Student: A phenylalanine on one of the target's strands lies under two valines of the binder. What can we learn by changing the residues around it? The target is a 20S proteasome chaperone domain-containing protein from Metarhizium rileyi, possibly just one domain of it.

Target sequence: MATGNEALNFSIPLPHSLNTRIYIRLNTQAKAIVLSLTTSTQDELAALKPMGSFVYALPNRFDDKQPLSTTLFSVESSVEFTTRLAKLLARRVKLPVYVTNSMSFADAGMGGTVEEEMMALRNIVEVAVAKLKAAGAGALAVNGESSNI

Starting 93-residue minibinder: SLRPSEDVEVVEEDGRIKVYVEVEISPEDPSERERALRAAERVRRTLERGARRALRELRRQGRDVDFYFVIRFPDGGRWSFGFASDEPLESYR

Modelled complex:
Amino acid sequence: MATGNEALNFSIPLPHSLNTRIYIRLNTQAKAIVLSLTTSTQDELAALKPMGSFVYALPNRFDDKQPLSTTLFSVESSVEFTTRLAKLLARRVKLPVYVTNSMSFADAGMGGTVEEEMMALRNIVEVAVAKLKAAGAGALAVNGESSNI
Amino acid sequence: SLRPSEDVEVVEEDGRIKVYVEVEISPEDPSERERALRAAERVRRTLERGARRALRELRRQGRDVDFYFVIRFPDGGRWSFGFASDEPLESYR
């Protein structure tokens, strides 16, 4: 069996959590980034995970520093984080970004403080960019302006 | 609560970007079909509002993007609807 789409699947620690990790599916399709996130313990990883909040973000053609975003599906506990993540990644990679996110910070060491959320946000973006760079020429495009491709 | 499929596919067709989103409805009590239909209707309305907002902003940015949604039910039923640029499509074509 052959797949037409190859996604990267990996995980990083949830800030200060003993047993809960952030599981990430990262894929590039049609010159766009598709990113799906959830939190889980390793014991419960096989369960089907919800979509969570779904946000679309894109680079702003009129102001490179203010990416645009639109919420397609909102879950109150995650929509703000998902929006920040989508916009930040779109700014960094200079591509449209689709994010689905069902993470919970309940198992973070301090229960999901602003500092823990910001740490997770930075960690997710840095690992996603690193994975995209390691995946090849597409990563080079995300480092420069579109004219450099 | 909803447990949608995470299948989002973005393609370029006919000079346009098309976003296909597949959402699976998994009601808490799978034996209750009426409950599944009500959950699907709520999801459809939410996605429709989000897509309409997205299309207005994308048009302002000069981008043509179409959204196509499929809701799947546990019994294999499917409910599809879509929104092309400035013209929303009816469900159940």

Tutor: That is target F54, covered by V8 and V21 on the binder's first two strands. The binder's first helix lies across target F73, T70 and Y56. All structures here are computed models, and the binding outcomes are predictions drawn from them.

Student: With the starting design as the reference, does L47→I/L58→F attach better?

Tutor: No, it is predicted to attach less well. In the reference, helix residue L47 rests on target F73, and binder L58 on the target's Y56 and L58. The variant has no reliable placement, so its contacts cannot explain the loss.

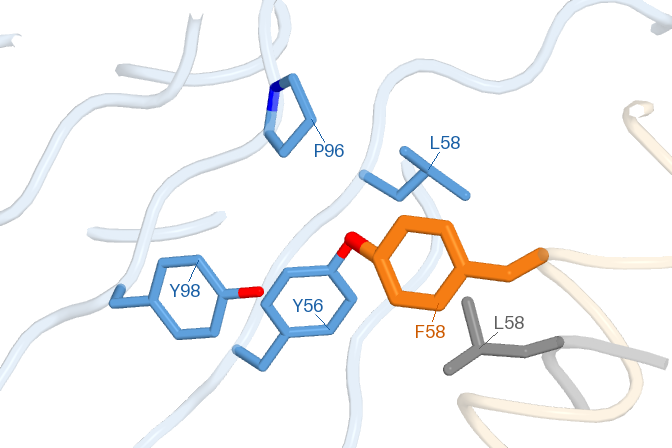
Binder L58→F near target Y56 and L58, with the old side chain gray, the new one orange and target residues blue. Throughout, dashed lines are the polar contacts of just the one model drawn; some don't hold up in repeat predictions, and the text doesn't count them.

Student: Does P4→I/V10→L/A51→W outperform the reference?

Tutor: No, it is predicted to underperform. On the first strand, P4 lies against target P50 and M51, and V10 against A30 and Y98. Helix residue A51 grazes target L72. All three grow, so crowding is plausible, but the modelled arrangement is too uncertain to show it.

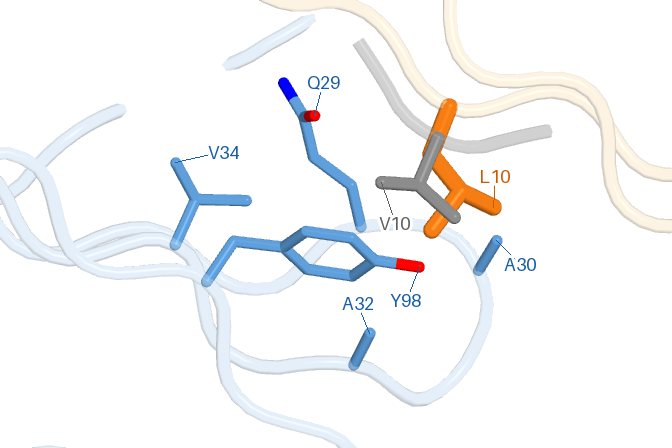
Binder V10→L, laid onto the earlier design's pose, near target Q29, A30 and Y98.

Student: Assume E9→K/E57→I/F67→Y. Is binding predicted to drop?

Tutor: No, it is predicted to rise, and this becomes the reference. Helix position 57 moves from target L68 to T70. On the third strand, Y67 leaves target L72 for Y98, where its added hydroxyl allows a hydrogen bond. Position 9 still only brushes target Q29. Either new contact could contribute.

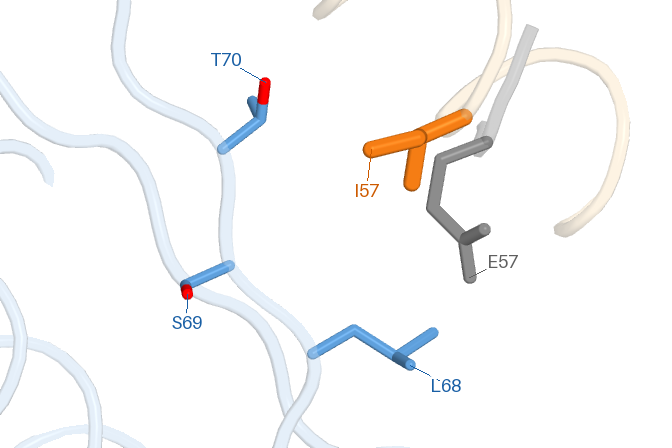
Binder E57→I near target L68 and T70.

Student: Does V8→I/T46→R attach better?

Tutor: Yes, the prediction improves, and both changes carry forward. I8 keeps target V34 and F54, reaches T100 and gains a backbone hydrogen bond to Q29. Helix residue R46 stays on target F73 and bonds to the backbone of S74. Arginine seems to suit this spot by offering a long stem for the ring and a polar tip beyond it.

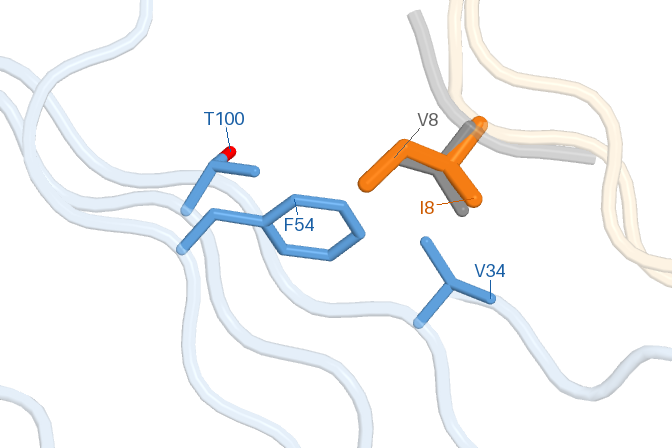
Binder V8→I near target V34, F54 and T100.

Student: Does D7→N/I8→F/L47→F outperform the reference?

Tutor: No, it is predicted to underperform badly. F8 adds target Y98 to its neighbors but loses the bond to Q29. F47 leaves target F73 for F54 and L72, while position 7 has no lasting contact either way. The two rings may be too bulky, despite touching more of the target.

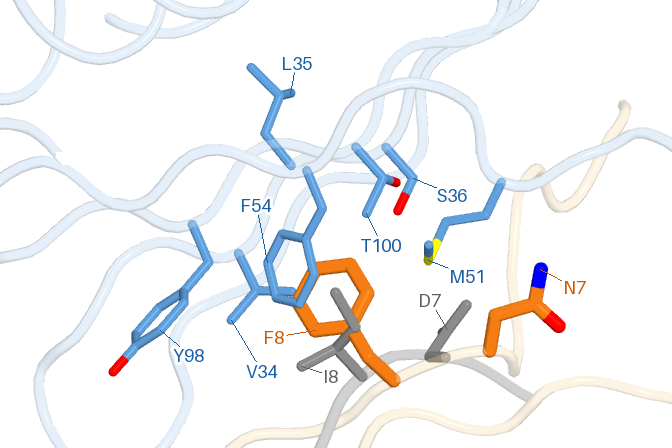
Binder I8→F and D7→N near target V34, F54, Y98 and T100.

Student: With V10→I/E12→S/V43→A/R46→W, is binding predicted to drop?

Tutor: Yes, sharply. In the reference, V10 touches target Q29 and Y98, E12 skims A30, and both V43 and R46 cover F73. Disturbing that cover may be costly, but the model cannot place this variant with confidence.

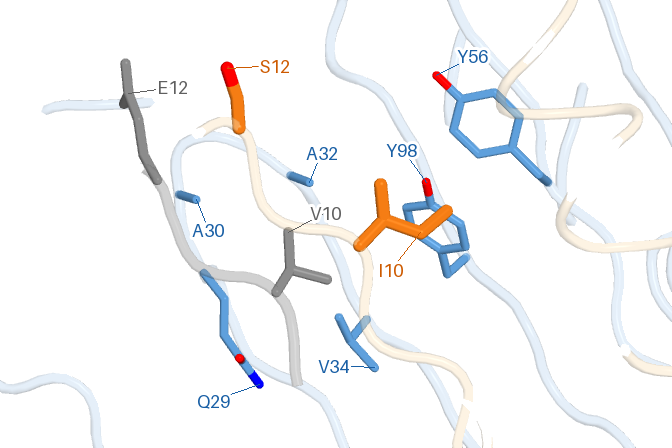
Binder V10→I and E12→S, laid onto the earlier design's pose, near target Q29, A30 and Y98.

Student: Does P4→M/I8→Q/V19→W attach better?

Tutor: No, it is predicted to attach far less well. P4 only grazes the target loop around P50. Glutamine puts a polar group where I8 meets target V34 and F54, and tryptophan needs much more room than V19 has been using against Y98. Both are suspects, though no dependable complex emerges.

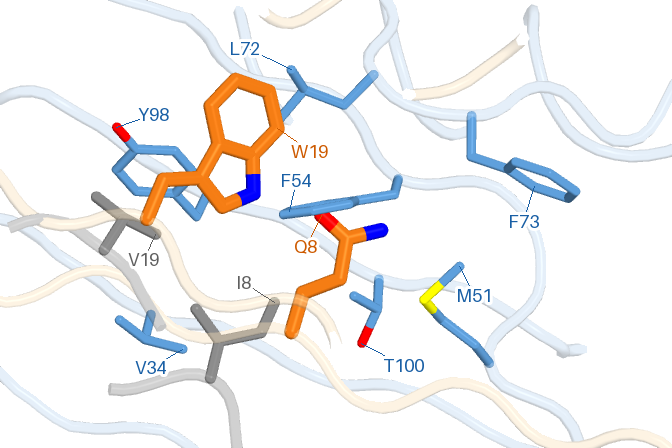
Binder I8→Q and V19→W, laid onto the earlier design's pose, near target V34, F54 and Y98.

Student: Does I8→V/I17→L/G50→H outperform the reference?

Tutor: No, it falls far behind in the prediction, with no settled position on the target. Valine already served at 8 in earlier designs, so the other changes deserve suspicion too. I17 hardly meets target A30, and helix residue G50 faces T70 through L72, where histidine may lack room.

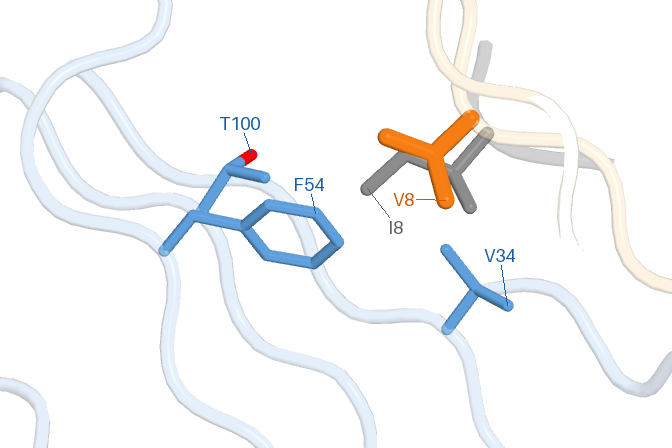
Binder I8→V near target V34, F54 and T100.

Student: Assume E6→M/I17→T/Q61→R. Is binding predicted to drop?

Tutor: No, it is predicted to rise, giving a new reference. E6 had no stable partner, whereas M6 reaches target F54 and F73, and a flexible, nonpolar chain suits those rings. Binder R3 also pairs backbones with target K49. These gains may outweigh the losses: binder R61 keeps only target L68, giving up glutamine's hydrogen bonds to N60 and R61, and binder T17, I57 and Y67 lose contacts.

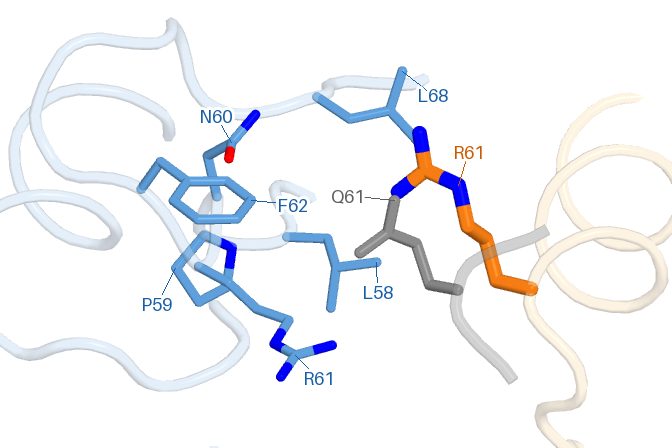
Binder Q61→R near the target's N60, R61, F62 and L68.

Student: Does A54→V/F81→Y attach better?

Tutor: No, it is predicted to attach much less well. On the helix, V54 adds target Y56 and T70 to alanine's contact with L72, while position 81 stays out of the interface. Binder L2 loses target Y23, T38 and K49, but the contacts give no clear cause.

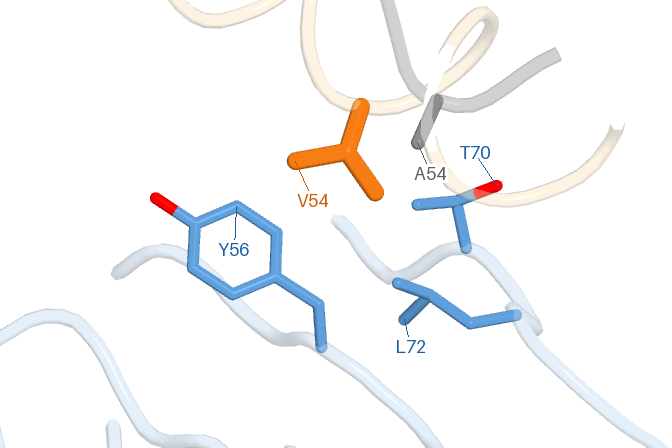
Binder A54→V near target Y56, T70 and L72.

Student: Does V11→S/V19→I/S26→T/L58→D outperform the reference?

Tutor: Yes, it is predicted to, and it becomes the reference. Binder D58 still lies against target Y56 and now hydrogen-bonds to it, which leucine's side chain cannot do. I19 stays on target Y98, while S11 and T26 have little or no contact. The binder also shifts, pairing the backbones of P4 and M6 with target M51 and K49, so no single change earns the credit.

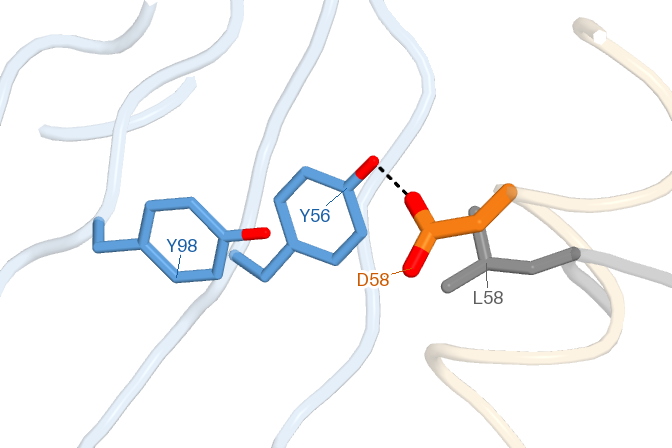
Binder L58→D near target Y56 and Y98.

Student: With S11→T/T17→Q/G50→F/I57→L, is binding predicted to drop?

Tutor: Yes, steeply. F50 presses on target F54, Y56, T70 and L72, while L57 trades the target's Y56, L58 and T70 for L68. Q17 bonds to target A30, and T11 stays marginal. Binder M6 and I8 lose their backbone bonds, suggesting that the new ring may lever the binder out of place.

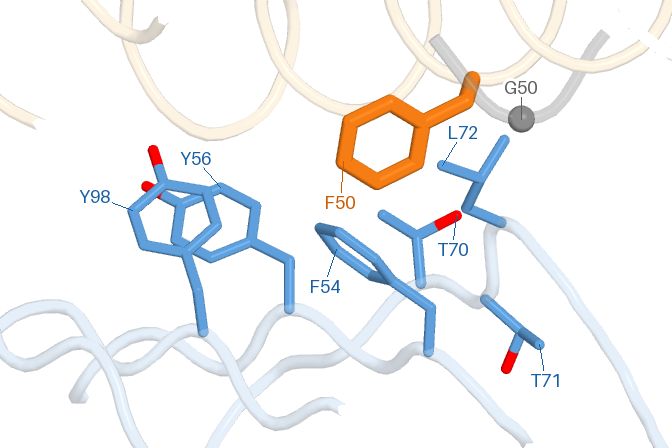
Binder G50→F near target F54, Y56, T70 and L72.

Student: Does S5→L/A51→L/Y67→H attach better?

Tutor: No, predicted attachment is far weaker. L5 gains packing with target L48 and K49, L51 still just grazes L72, and H67 keeps the bond to Y98. Those contacts hardly explain it, although binder V10 and E12 do lose packing on target A30 and K31.

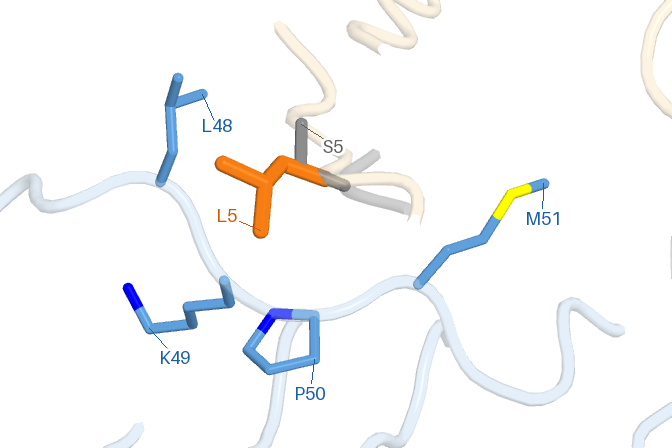
Binder S5→L near target L48, K49, P50 and M51.

Student: Does V10→L/D58→N/R61→M outperform the reference?

Tutor: No, predicted performance is on par, so the reference stays. N58 preserves the bond to target Y56, and L10 keeps V34 while changing its other neighbors. M61 removes a positive charge near the target's R61 and reaches F62 and L68, but loses the bond to P59's backbone. Gains and losses may cancel.

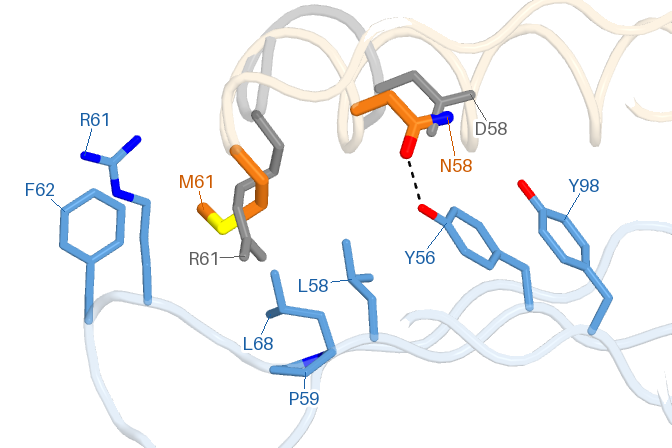
Binder R61→M and D58→N near the target's Y56, L58, R61 and F62.

Student: Assume P4→L/E12→D/Y67→A. Is binding predicted to drop?

Tutor: Yes, by a lot. L4 keeps the pairing with target M51, but the shorter D12 no longer reaches K31, and A67 loses both packing and bonding with Y98. Either shortened side chain could be responsible.

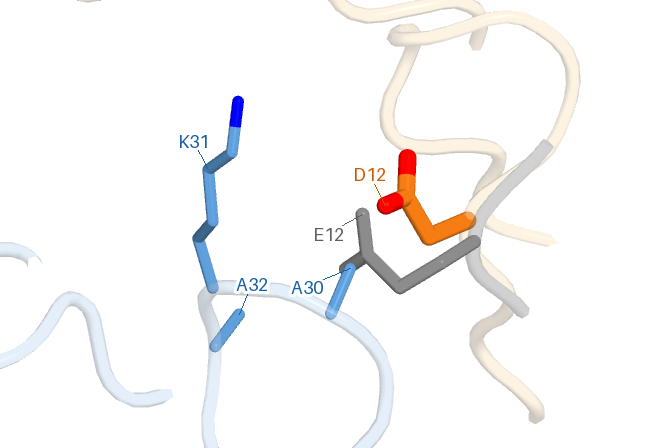
Binder E12→D near target A30, K31 and A32.

Student: Does E12→M/R53→F/D58→N/R61→K attach better?

Tutor: No, it is predicted to attach far less well. Helix residue R53 bonded to target T70 and T71's backbone, which phenylalanine cannot do. M12 and K61 lose bonds to the backbones of target K31 and P59. N58 again holds Y56, so the missing hydrogen bonds are likelier causes.

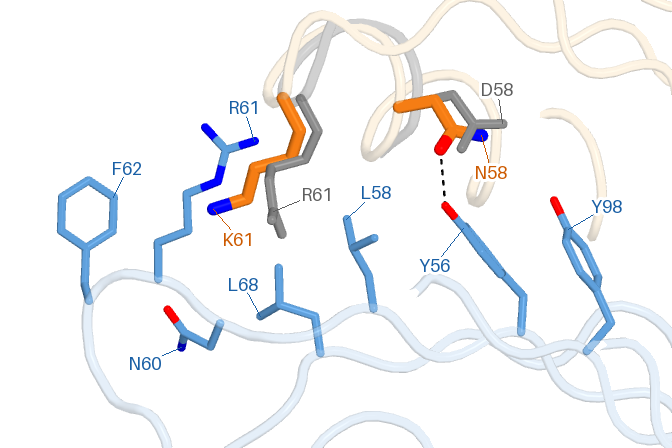
Binder R61→K and D58→N near the target's Y56, L58 and R61.

Student: Does S5→T/A54→V outperform the reference?

Tutor: No, the two are predicted to be level, and the reference stands. T5 settles against target K49, and V54 touches Y56 and L72 just as alanine does. Valine's earlier setback may therefore reflect F81→Y or the binder's earlier position.

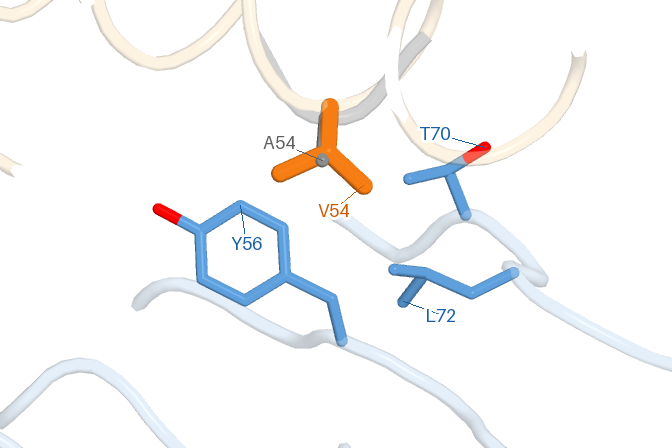
Binder A54→V near target Y56, T70 and L72.

Student: With I19→M/V23→S/R61→N/Y67→F, is binding predicted to drop?

Tutor: Yes, heavily. M19 adds target V34, but S23 nearly lets go of M51, and N61 loses the bond to P59. Without its hydroxyl, F67 leaves target Y98 for F54 and L72. Binder E12 also loses its bond to K31, so the damage may be shared.

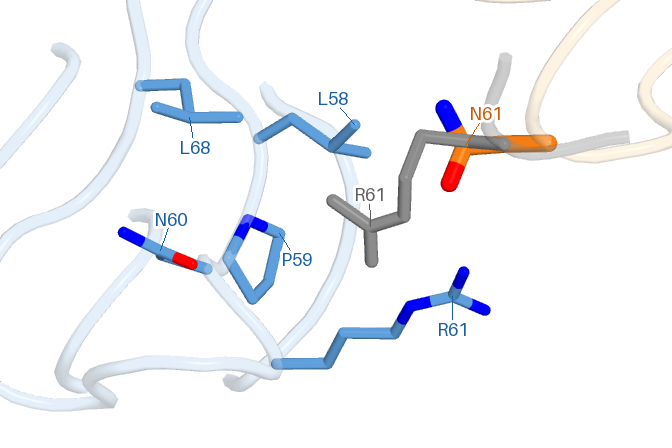
Binder R61→N near the target's L58, P59 and R61.

Student: Which design is best overall?

Tutor: The reference made by V11→S/V19→I/S26→T/L58→D, which inherits E9→K/E57→I/F67→Y, V8→I/T46→R and E6→M/I17→T/Q61→R. It is predicted to bind far better than the start, with a confidently modelled interface.

Its sequence: SLRPSMDIKVSEEDGRTKIYVEVEITPEDPSERERALRAAERVRRRLERGARRALRIDRRRGRDVDYYFVIRFPDGGRWSFGFASDEPLESYR

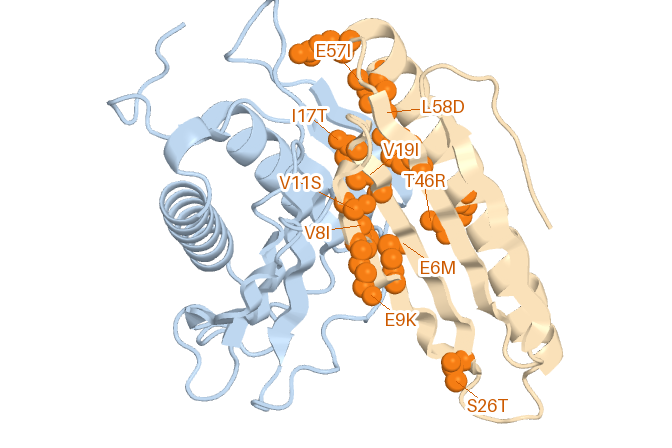
The whole final complex, with the target pale blue, the binder pale orange and side chains that differ from the start as orange spheres.

Student: So what does this target want from a binder?

Tutor: The predictions favor medium-sized nonpolar side chains over target V34, F54, M51 and F73, supplied by binder M6, I8, V21, V23, V43 and L47. Binder I19 covers target Y98, and I57 covers the target's Y56, L58 and T70.

Around that core, they favor hydrogen bonds and complementary charge. Binder positions 4 and 6 pair backbones with the target, D7 forms a salt bridge with target R25, and E12 reaches K31. Binder R46 and R53 bond to the stretch from target T70 to S74, aspartate or asparagine at 58 bonds to Y56, and Y67 bonds to Y98.

Most changes come in groups, so the cautions are inferences. Keep binder positions 50 and 51 small, avoid large rings at 8, 19 and 47, and do not trim away the polar reach of 12, 53 or 67. Extra contacts alone do not ensure a better prediction.